Designing an antibody against CutA1

The starting design is an antibody Fv modelled against CutA1, a divalent ion tolerance protein from the Parcubacteria group. All structures and binding outcomes here come from computation, not experiment.

Target: MVLVSVTFPTMSEARRFSKKLVRQRLAACVNIHPIESIYWWKGKLVHTQEAIAEAKTVNGKVSAIKRFVQKNHSDQIPAVIVTSVRDTLSSYRKWVAIETHKHARS

Starting design: VH: EVHLVESGGGLVQPGRSLRLSCAASGFTISSSWMHWVRQAPGKGLEWVSDIRNSRGSTGYADSVKGRFTVSRDNAKNSLYLQMNSLRGEDTAIYYCAKEELVDSEEYEYAMAVWGQGTTVTVSS VL: DIQMTQSPILLSASVGDRVTITCRASQSIVNELNWYQQRTNGSPRLLIYAASKLHSGVPSRFSGSGSGTDFTLTINSLQPDDEADYYCQQDLDLRPMTFGAGTRLEIK

Folding the sequences together gives this model.
Amino acid sequence: MVLVSVTFPTMSEARRFSKKLVRQRLAACVNIHPIESIYWWKGKLVHTQEAIAEAKTVNGKVSAIKRFVQKNHSDQIPAVIVTSVRDTLSSYRKWVAIETHKHARS
Amino acid sequence: EVHLVESGGGLVQPGRSLRLSCAASGFTISSSWMHWVRQAPGKGLEWVSDIRNSRGSTGYADSVKGRFTVSRDNAKNSLYLQMNSLRGEDTAIYYCAKEELVDSEEYEYAMAVWGQGTTVTVSS
Amino acid sequence: DIQMTQSPILLSASVGDRVTITCRASQSIVNELNWYQQRTNGSPRLLIYAASKLHSGVPSRFSGSGSGTDFTLTINSLQPDDEADYYCQQDLDLRPMTFGAGTRLEIK
Repeated sequence: MVLVSVTFPTMSEARRFSKKLVRQRLAACVNIHPIESIYWWKGKLVHTQEAIAEAKTVNGKVSAIKRFVQKNHSDQIPAVIVTSVRDTLSSYRKWVAIETHKHARS
Repeated sequence: EVHLVESGGGLVQPGRSLRLSCAASGFTISSSWMHWVRQAPGKGLEWVSDIRNSRGSTGYADSVKGRFTVSRDNAKNSLYLQMNSLRGEDTAIYYCAKEELVDSEEYEYAMAVWGQGTTVTVSS
Repeated sequence: DIQMTQSPILLSASVGDRVTITCRASQSIVNELNWYQQRTNGSPRLLIYAASKLHSGVPSRFSGSGSGTDFTLTINSLQPDDEADYYCQQDLDLRPMTFGAGTRLEIK
């Protein structure tokens, strides 16, 4: 089981992306969080409101998610971070595996 | 009321440039996801370009990449398409279109607002 | 890119008929499909979004169905004002979005 985190400029873009991930069975669940981002950009310290989509999925879906991000994301170099899950409830791990191996449905 | 009006079409020779405009009213273009879509004579619709409400991110169809530039002027509430190195294949009606939240319960978006189009003819 | 294939290219029917137009995607797009109507000299008009949802102000004689790769637009009890070109469009992939080549519906 892995978490795939994708940062978006807006909550609406994060929601649109997350629905598409779940509908395609690329993730079992996506948690969407408003965030503040602070970073240097072109010599200026930027402080802005953004959103993060945190997908619960399996390692076998990571490449498909990255490709889908490239086809959908506003940024040319979007922040996509994959985190290995060391441990979780066995029932939750099983649920994630089941939901990501079903055929895509509407 | 939300309206889009394209202008700037005309007859140009191959290799020349043309700039299209799309004037928006009833909404703020800088907060909207905007598209250019074209239709060659007797043909179907082809997505050309977008500019997003997020930091002005832009995207292009492969057929126009490197030749066309989409931009906006937030003070004039207008969308532009700069078309350089025009070819015969670029002959079309050009529409601007806006993404709308067409279903707030399911968070569905679609291009629900379109301008009347402006015609570009590239002919030698 | 996701290619969209429409059929038929040309459809001729009479007022009151039930007609269907089909659209096939080159890969699964789940339900991420929109249908547009374009009357002669007119702009595209959204009819159906999310494969089957009727856009506000569109008559209920229009309906959409399908998921995955195969989709249909159905017009029940065809009216004279339905003479138009019809396009499907996928928005699963947004750069680029892609359209079918269109179906011309003519009224006899």

Numbering runs sequentially along each chain. Heavy-chain CDR-H3 and light-chain CDR-L1 face a basic target helix carrying R15, R16, K19, K20 and R23. Light-chain CDR-L3 lies between that helix and target F68, K71 and N72, while heavy-chain CDR-H2 reaches target P9, E13, E50, S74 and D75.

1. What happens with light-chain L92->S and L94->A in CDR-L3? Predicted binding is much weaker. L92 packs against target K20, Q24 and F68, and L94 against R16 and N72. With both shortened, the model cannot place the antibody reliably. Lost nonpolar packing is a likely cause, though the two effects cannot be separated.

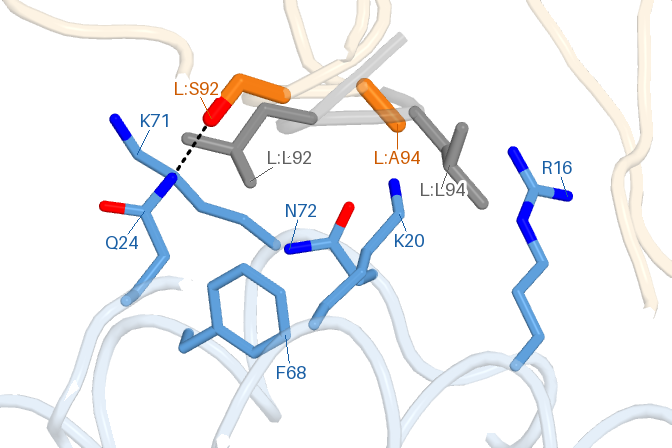
Light-chain L92->S and L94->A near target K20, F68 and N72, with old side chains gray, new ones orange and target residues blue. The close-ups each come from a single predicted structure, whose polar contacts are dashed; the text goes by what most predictions agree on, which may be fewer bonds.

2. How does heavy-chain R55->Y in CDR-H2 fare? Predicted binding is essentially unchanged. Arginine touches target P9 and forms salt bridges with E50 and D75; tyrosine instead hydrogen-bonds to T48. The salt bridges appear dispensable, or the new bond compensates. The starting design stays.

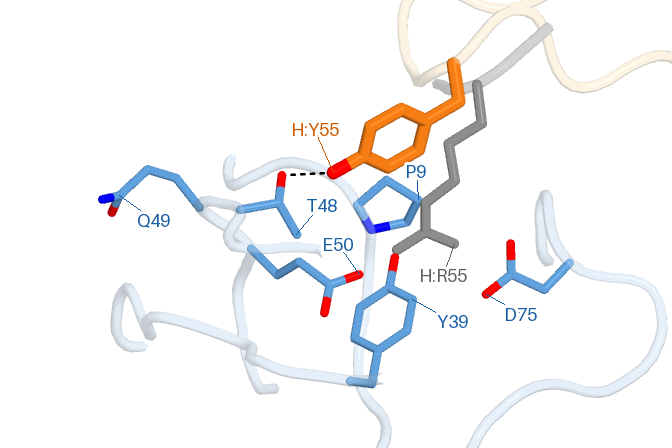
Heavy-chain R55->Y near target P9, T48, E50 and D75.

3. What about heavy-chain Y109->E in CDR-H3 with light-chain S28->T in CDR-L1? The pair is predicted to be harmful. Packing against target R16 gives way to a salt bridge with it, and heavy-chain E106 loses its salt bridge to K19. Light-chain position 28 makes no lasting contact either way. R16 may prefer an aromatic neighbor, but neither mutation is tested alone.

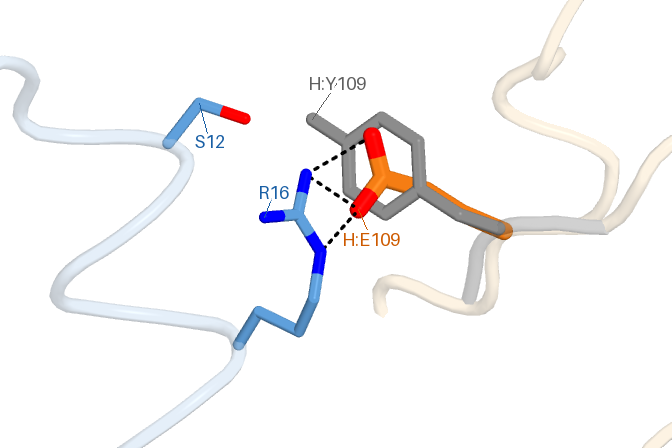
Heavy-chain Y109->E near target S12 and R16.

4. What does light-chain E32->K in CDR-L1 do? Predicted binding is greatly reduced. The glutamate rests against target K20 and pairs with R23, whereas the variant has no dependable pose. A lysine among these positive charges is probably repelled.

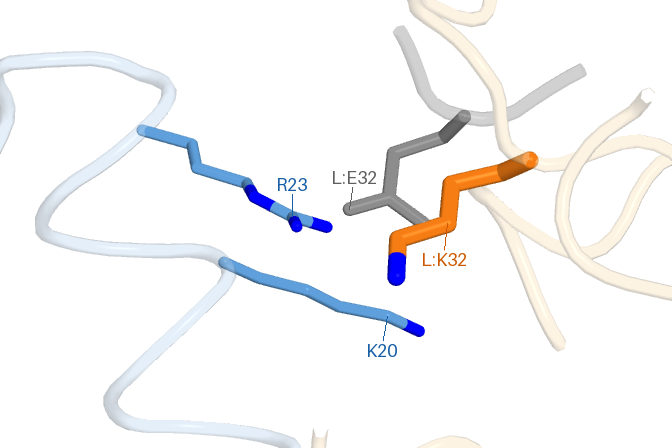
Light-chain E32->K near target K20 and R23.

5. And light-chain E32->I? It is predicted to be harmless, without displacing the starting design. Isoleucine keeps the packing on target K20 and gives up the salt bridge to R23. This suggests that lysine's problem is the positive charge it adds, more than the salt bridge it removes.

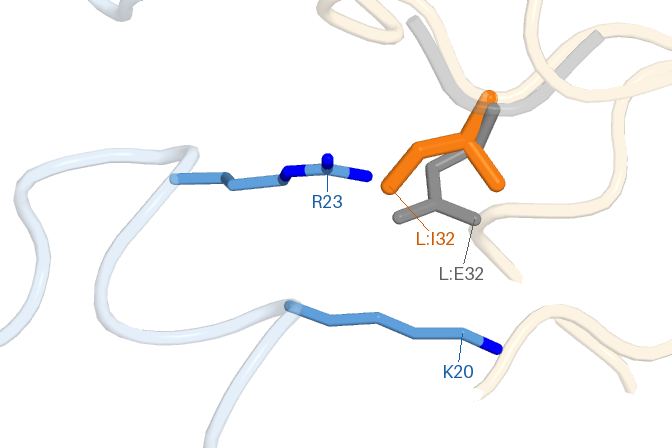
Light-chain E32->I near target K20 and R23.

6. What follows from light-chain L94->N in CDR-L3? This mutation is predicted to be very harmful. Leucine lies against target R16 and N72 while its backbone bonds to that of K71; with asparagine, the binding arrangement becomes uncertain. Asparagine is similar in size but polar, so the position seems to need nonpolar surface.

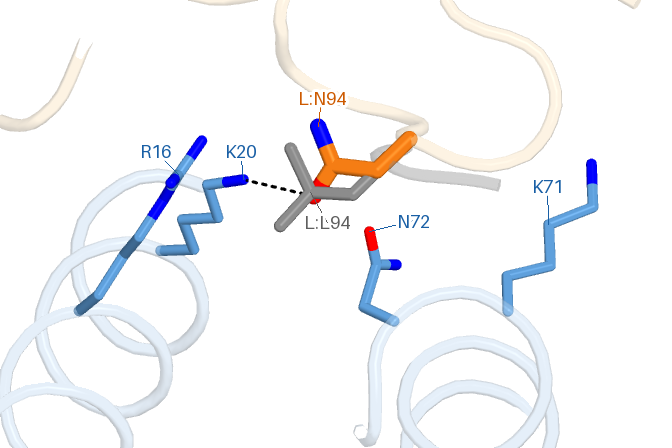
Light-chain L94->N near target R16, K71 and N72.

7. How does heavy-chain R55->W in CDR-H2 compare? Predicted binding is weaker. Tryptophan packs against target P9 and D75 without arginine's salt bridges. Heavy-chain S54 also loses touch with P9, and heavy-chain E106 its salt bridge to K19. Tyrosine gives up the same R55 salt bridges harmlessly, so tryptophan's bulk or the absent bond to T48 may make the difference.

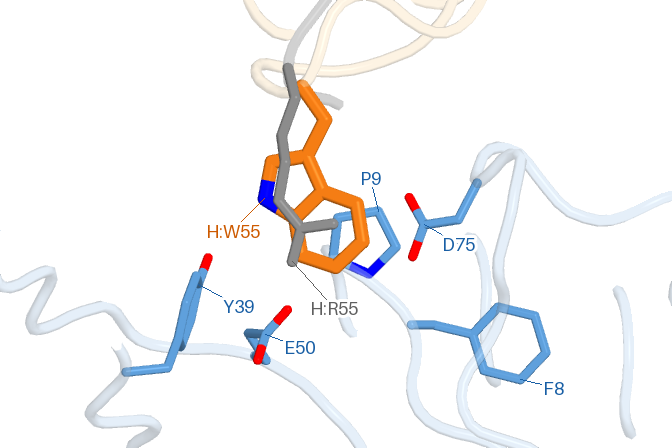
Heavy-chain R55->W near target P9, E50 and D75.

8. What comes of heavy-chain N53->G in CDR-H2 with light-chain E32->N in CDR-L1? Predicted binding is far weaker, and no trustworthy pose emerges. N53 has no stable target contact, but glycine could loosen its loop. Asparagine at light-chain 32 may pack against target K20 less well than glutamate or isoleucine. Either mutation could be responsible.

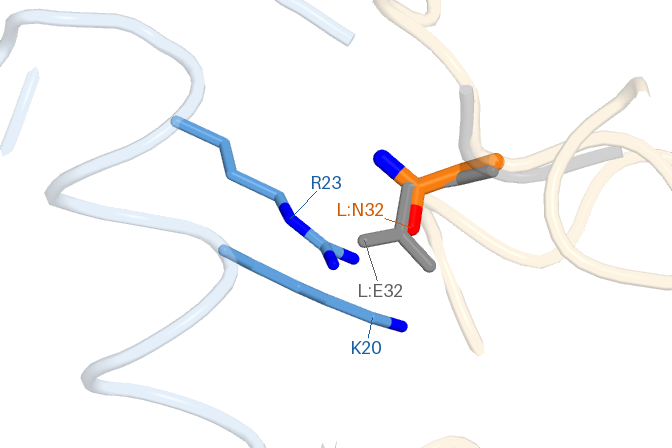
Light-chain E32->N near target K20 and R23.

9. What is the effect of light-chain D93->G in CDR-L3? Predicted binding is sharply reduced. The aspartate leans on target K71, and without it the model does not settle on a complex. Glycine may also unsettle the neighboring backbone, which hydrogen-bonds to target K20, K71 and N72.

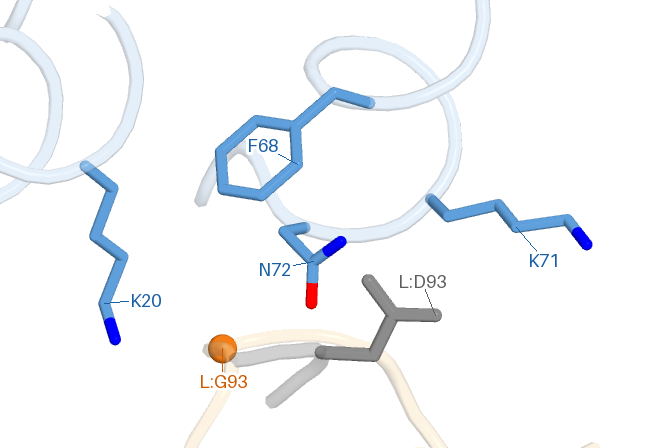
Light-chain D93->G near target K20, F68, K71 and N72.

10. How do heavy-chain S57->N in CDR-H2 and light-chain L92->E in CDR-L3 fare? Together they are predicted to be very harmful, leaving the pose in doubt. S57 hydrogen-bonds to the backbone of target S74, where asparagine may fit poorly. Glutamate would put a charge where L92 meets target F68. Both variants that replace L92 suffer, but each carries another mutation.

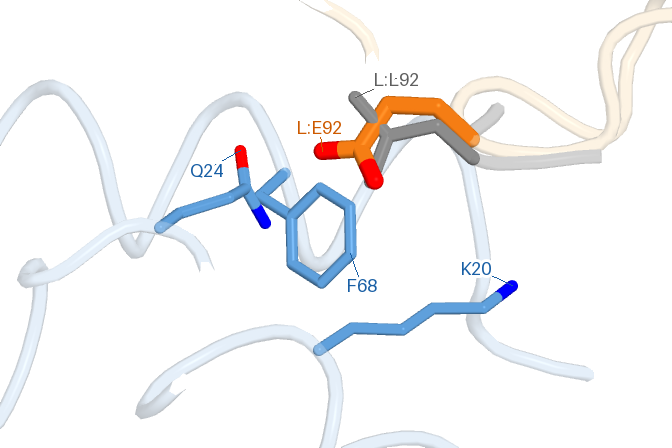
Light-chain L92->E, laid onto the earlier design's pose, near target K20, Q24 and F68.

11. What happens with heavy-chain S54->K in CDR-H2 and Y107->F in CDR-H3? Predicted binding is improved, and this becomes the best design so far. Serine only touches target P9. The longer lysine packs against P9 and T10 and hydrogen-bonds to T48 and the backbones of P9 and Q49. Phenylalanine rests on target R15 as tyrosine does. The new contacts point to lysine, though its effect is not isolated.

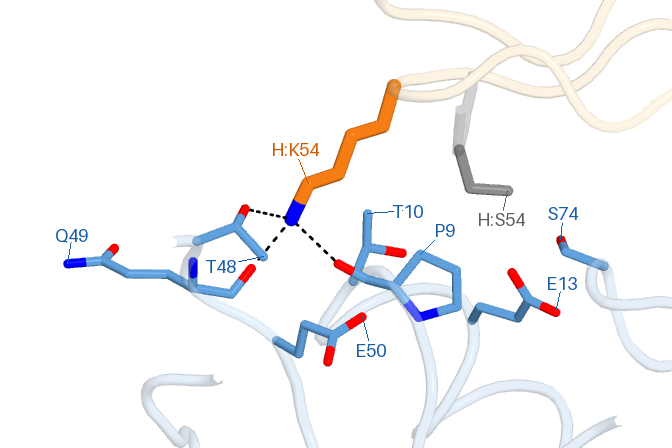
Heavy-chain S54->K near target P9, T10, T48 and Q49.

12. Building on that design, what do heavy-chain R52->W in CDR-H2 and F107->Y in CDR-H3 do? Predicted binding is reduced. Arginine forms a salt bridge with target E13 and hydrogen-bonds to S74 and the N72 backbone; tryptophan merely packs against E13 and S74. Heavy-chain position 107 keeps its R15 contact, so the lost polar bonds are the likelier cause.

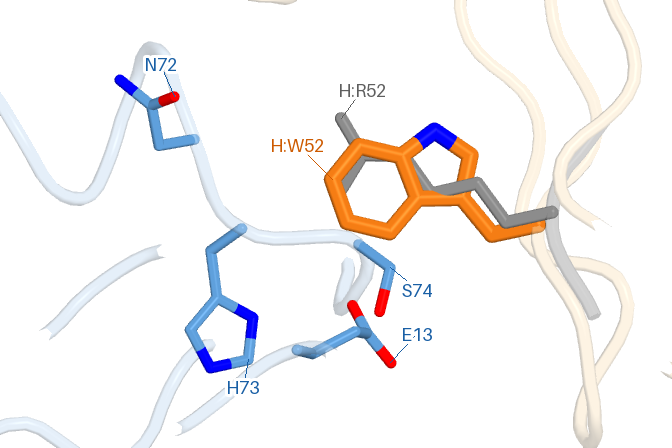
Heavy-chain R52->W near target E13, N72 and S74.

13. What about heavy-chain E108->D in CDR-H3 with light-chain N31->D in CDR-L1? Predicted binding is stronger, and both are carried forward. E108 pairs with target K19 and R23, while the shorter aspartate pairs only with K19. Light-chain D31 turns a hydrogen bond with R23 into a salt bridge, as light-chain E32 releases R23. Light-chain R95 gains a bond to the target H73 backbone. The redistributed acids may match the basic helix better, but the credit belongs to the pair.

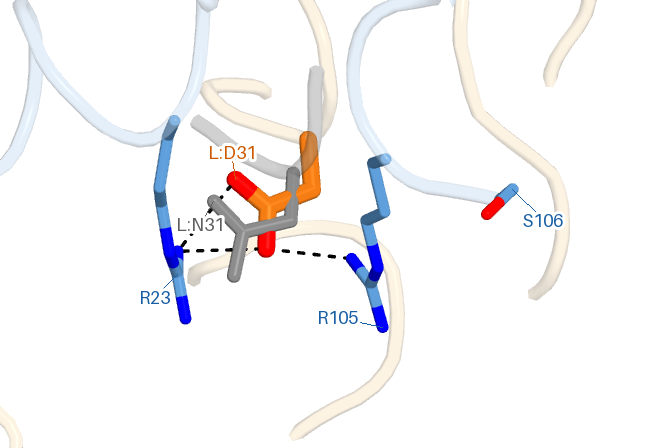
Light-chain N31->D near target R23, R105 and S106.

14. What does heavy-chain R52->S in CDR-H2 do? It is predicted to be harmful. Serine only grazes target S74, losing arginine's bonds to E13, N72 and S74. Heavy-chain W33 shifts from E13 and R16 to S74, and light-chain K53 comes near the like-charged target K19. This single mutation supports the inference that arginine's reach and polar bonds matter here.

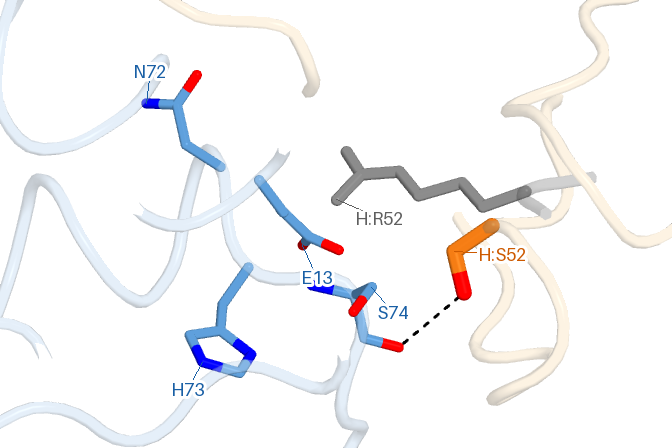
Heavy-chain R52->S near target E13, N72 and S74.

15. How does heavy-chain V102->L in CDR-H3 fare? It is predicted to be helpful and is kept. Neither side chain holds a contact with the target. Light-chain E32 gains a salt bridge to target K19, while heavy-chain E106 loses a backbone bond to it. Leucine may adjust the loop, but the contacts do not clearly explain the gain.

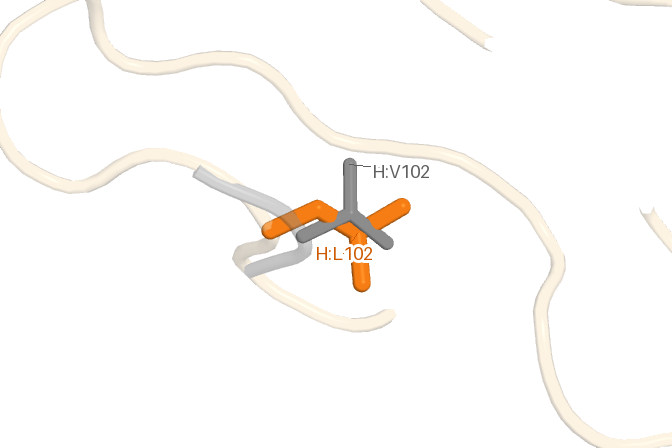
Heavy-chain V102->L, with no target residue close enough to be drawn.

The best design overall combines heavy-chain S54->K, V102->L, Y107->F and E108->D with light-chain N31->D. Its predicted binding is much stronger than that of the starting design, and its interface is modelled with confidence.

Final design: VH: EVHLVESGGGLVQPGRSLRLSCAASGFTISSSWMHWVRQAPGKGLEWVSDIRNKRGSTGYADSVKGRFTVSRDNAKNSLYLQMNSLRGEDTAIYYCAKEELLDSEEFDYAMAVWGQGTTVTVSS VL: DIQMTQSPILLSASVGDRVTITCRASQSIVDELNWYQQRTNGSPRLLIYAASKLHSGVPSRFSGSGSGTDFTLTINSLQPDDEADYYCQQDLDLRPMTFGAGTRLEIK

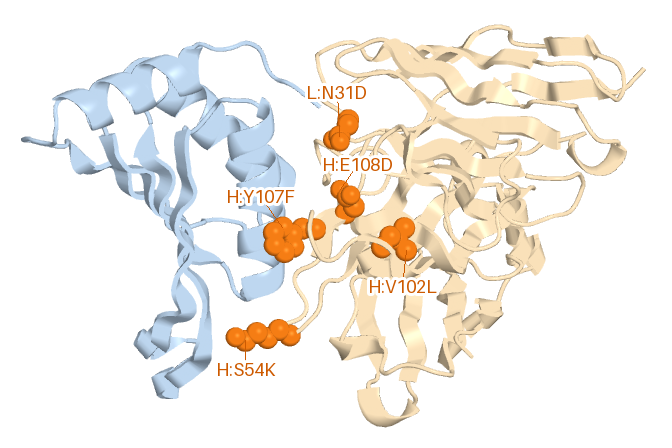
The final complex, with the target pale blue, the binder pale orange and side chains that differ from the start as orange spheres.

The predictions favor an antibody that meets the target's basic helix with both acids and aromatic rings: heavy-chain E99, E106 and D108 and light-chain D31 and E32 pair with R16, K19 and R23, while heavy-chain F107 and Y109 cover R15 and R16. They favor keeping light-chain L92, D93 and L94 against target K20, F68, K71 and N72, with the leucines supplying nonpolar packing. In CDR-H2 they favor arginine at heavy-chain 52 for target E13, N72 and S74, and probably lysine at 54 for P9, T48 and Q49. Heavy-chain 55 accepts arginine or tyrosine, and leucine is preferred over valine at heavy-chain 102. They argue against lysine at light-chain 32, glycine at light-chain 93, small or polar replacements for the CDR-L3 leucines, tryptophan at heavy-chain 55, and giving up heavy-chain R52.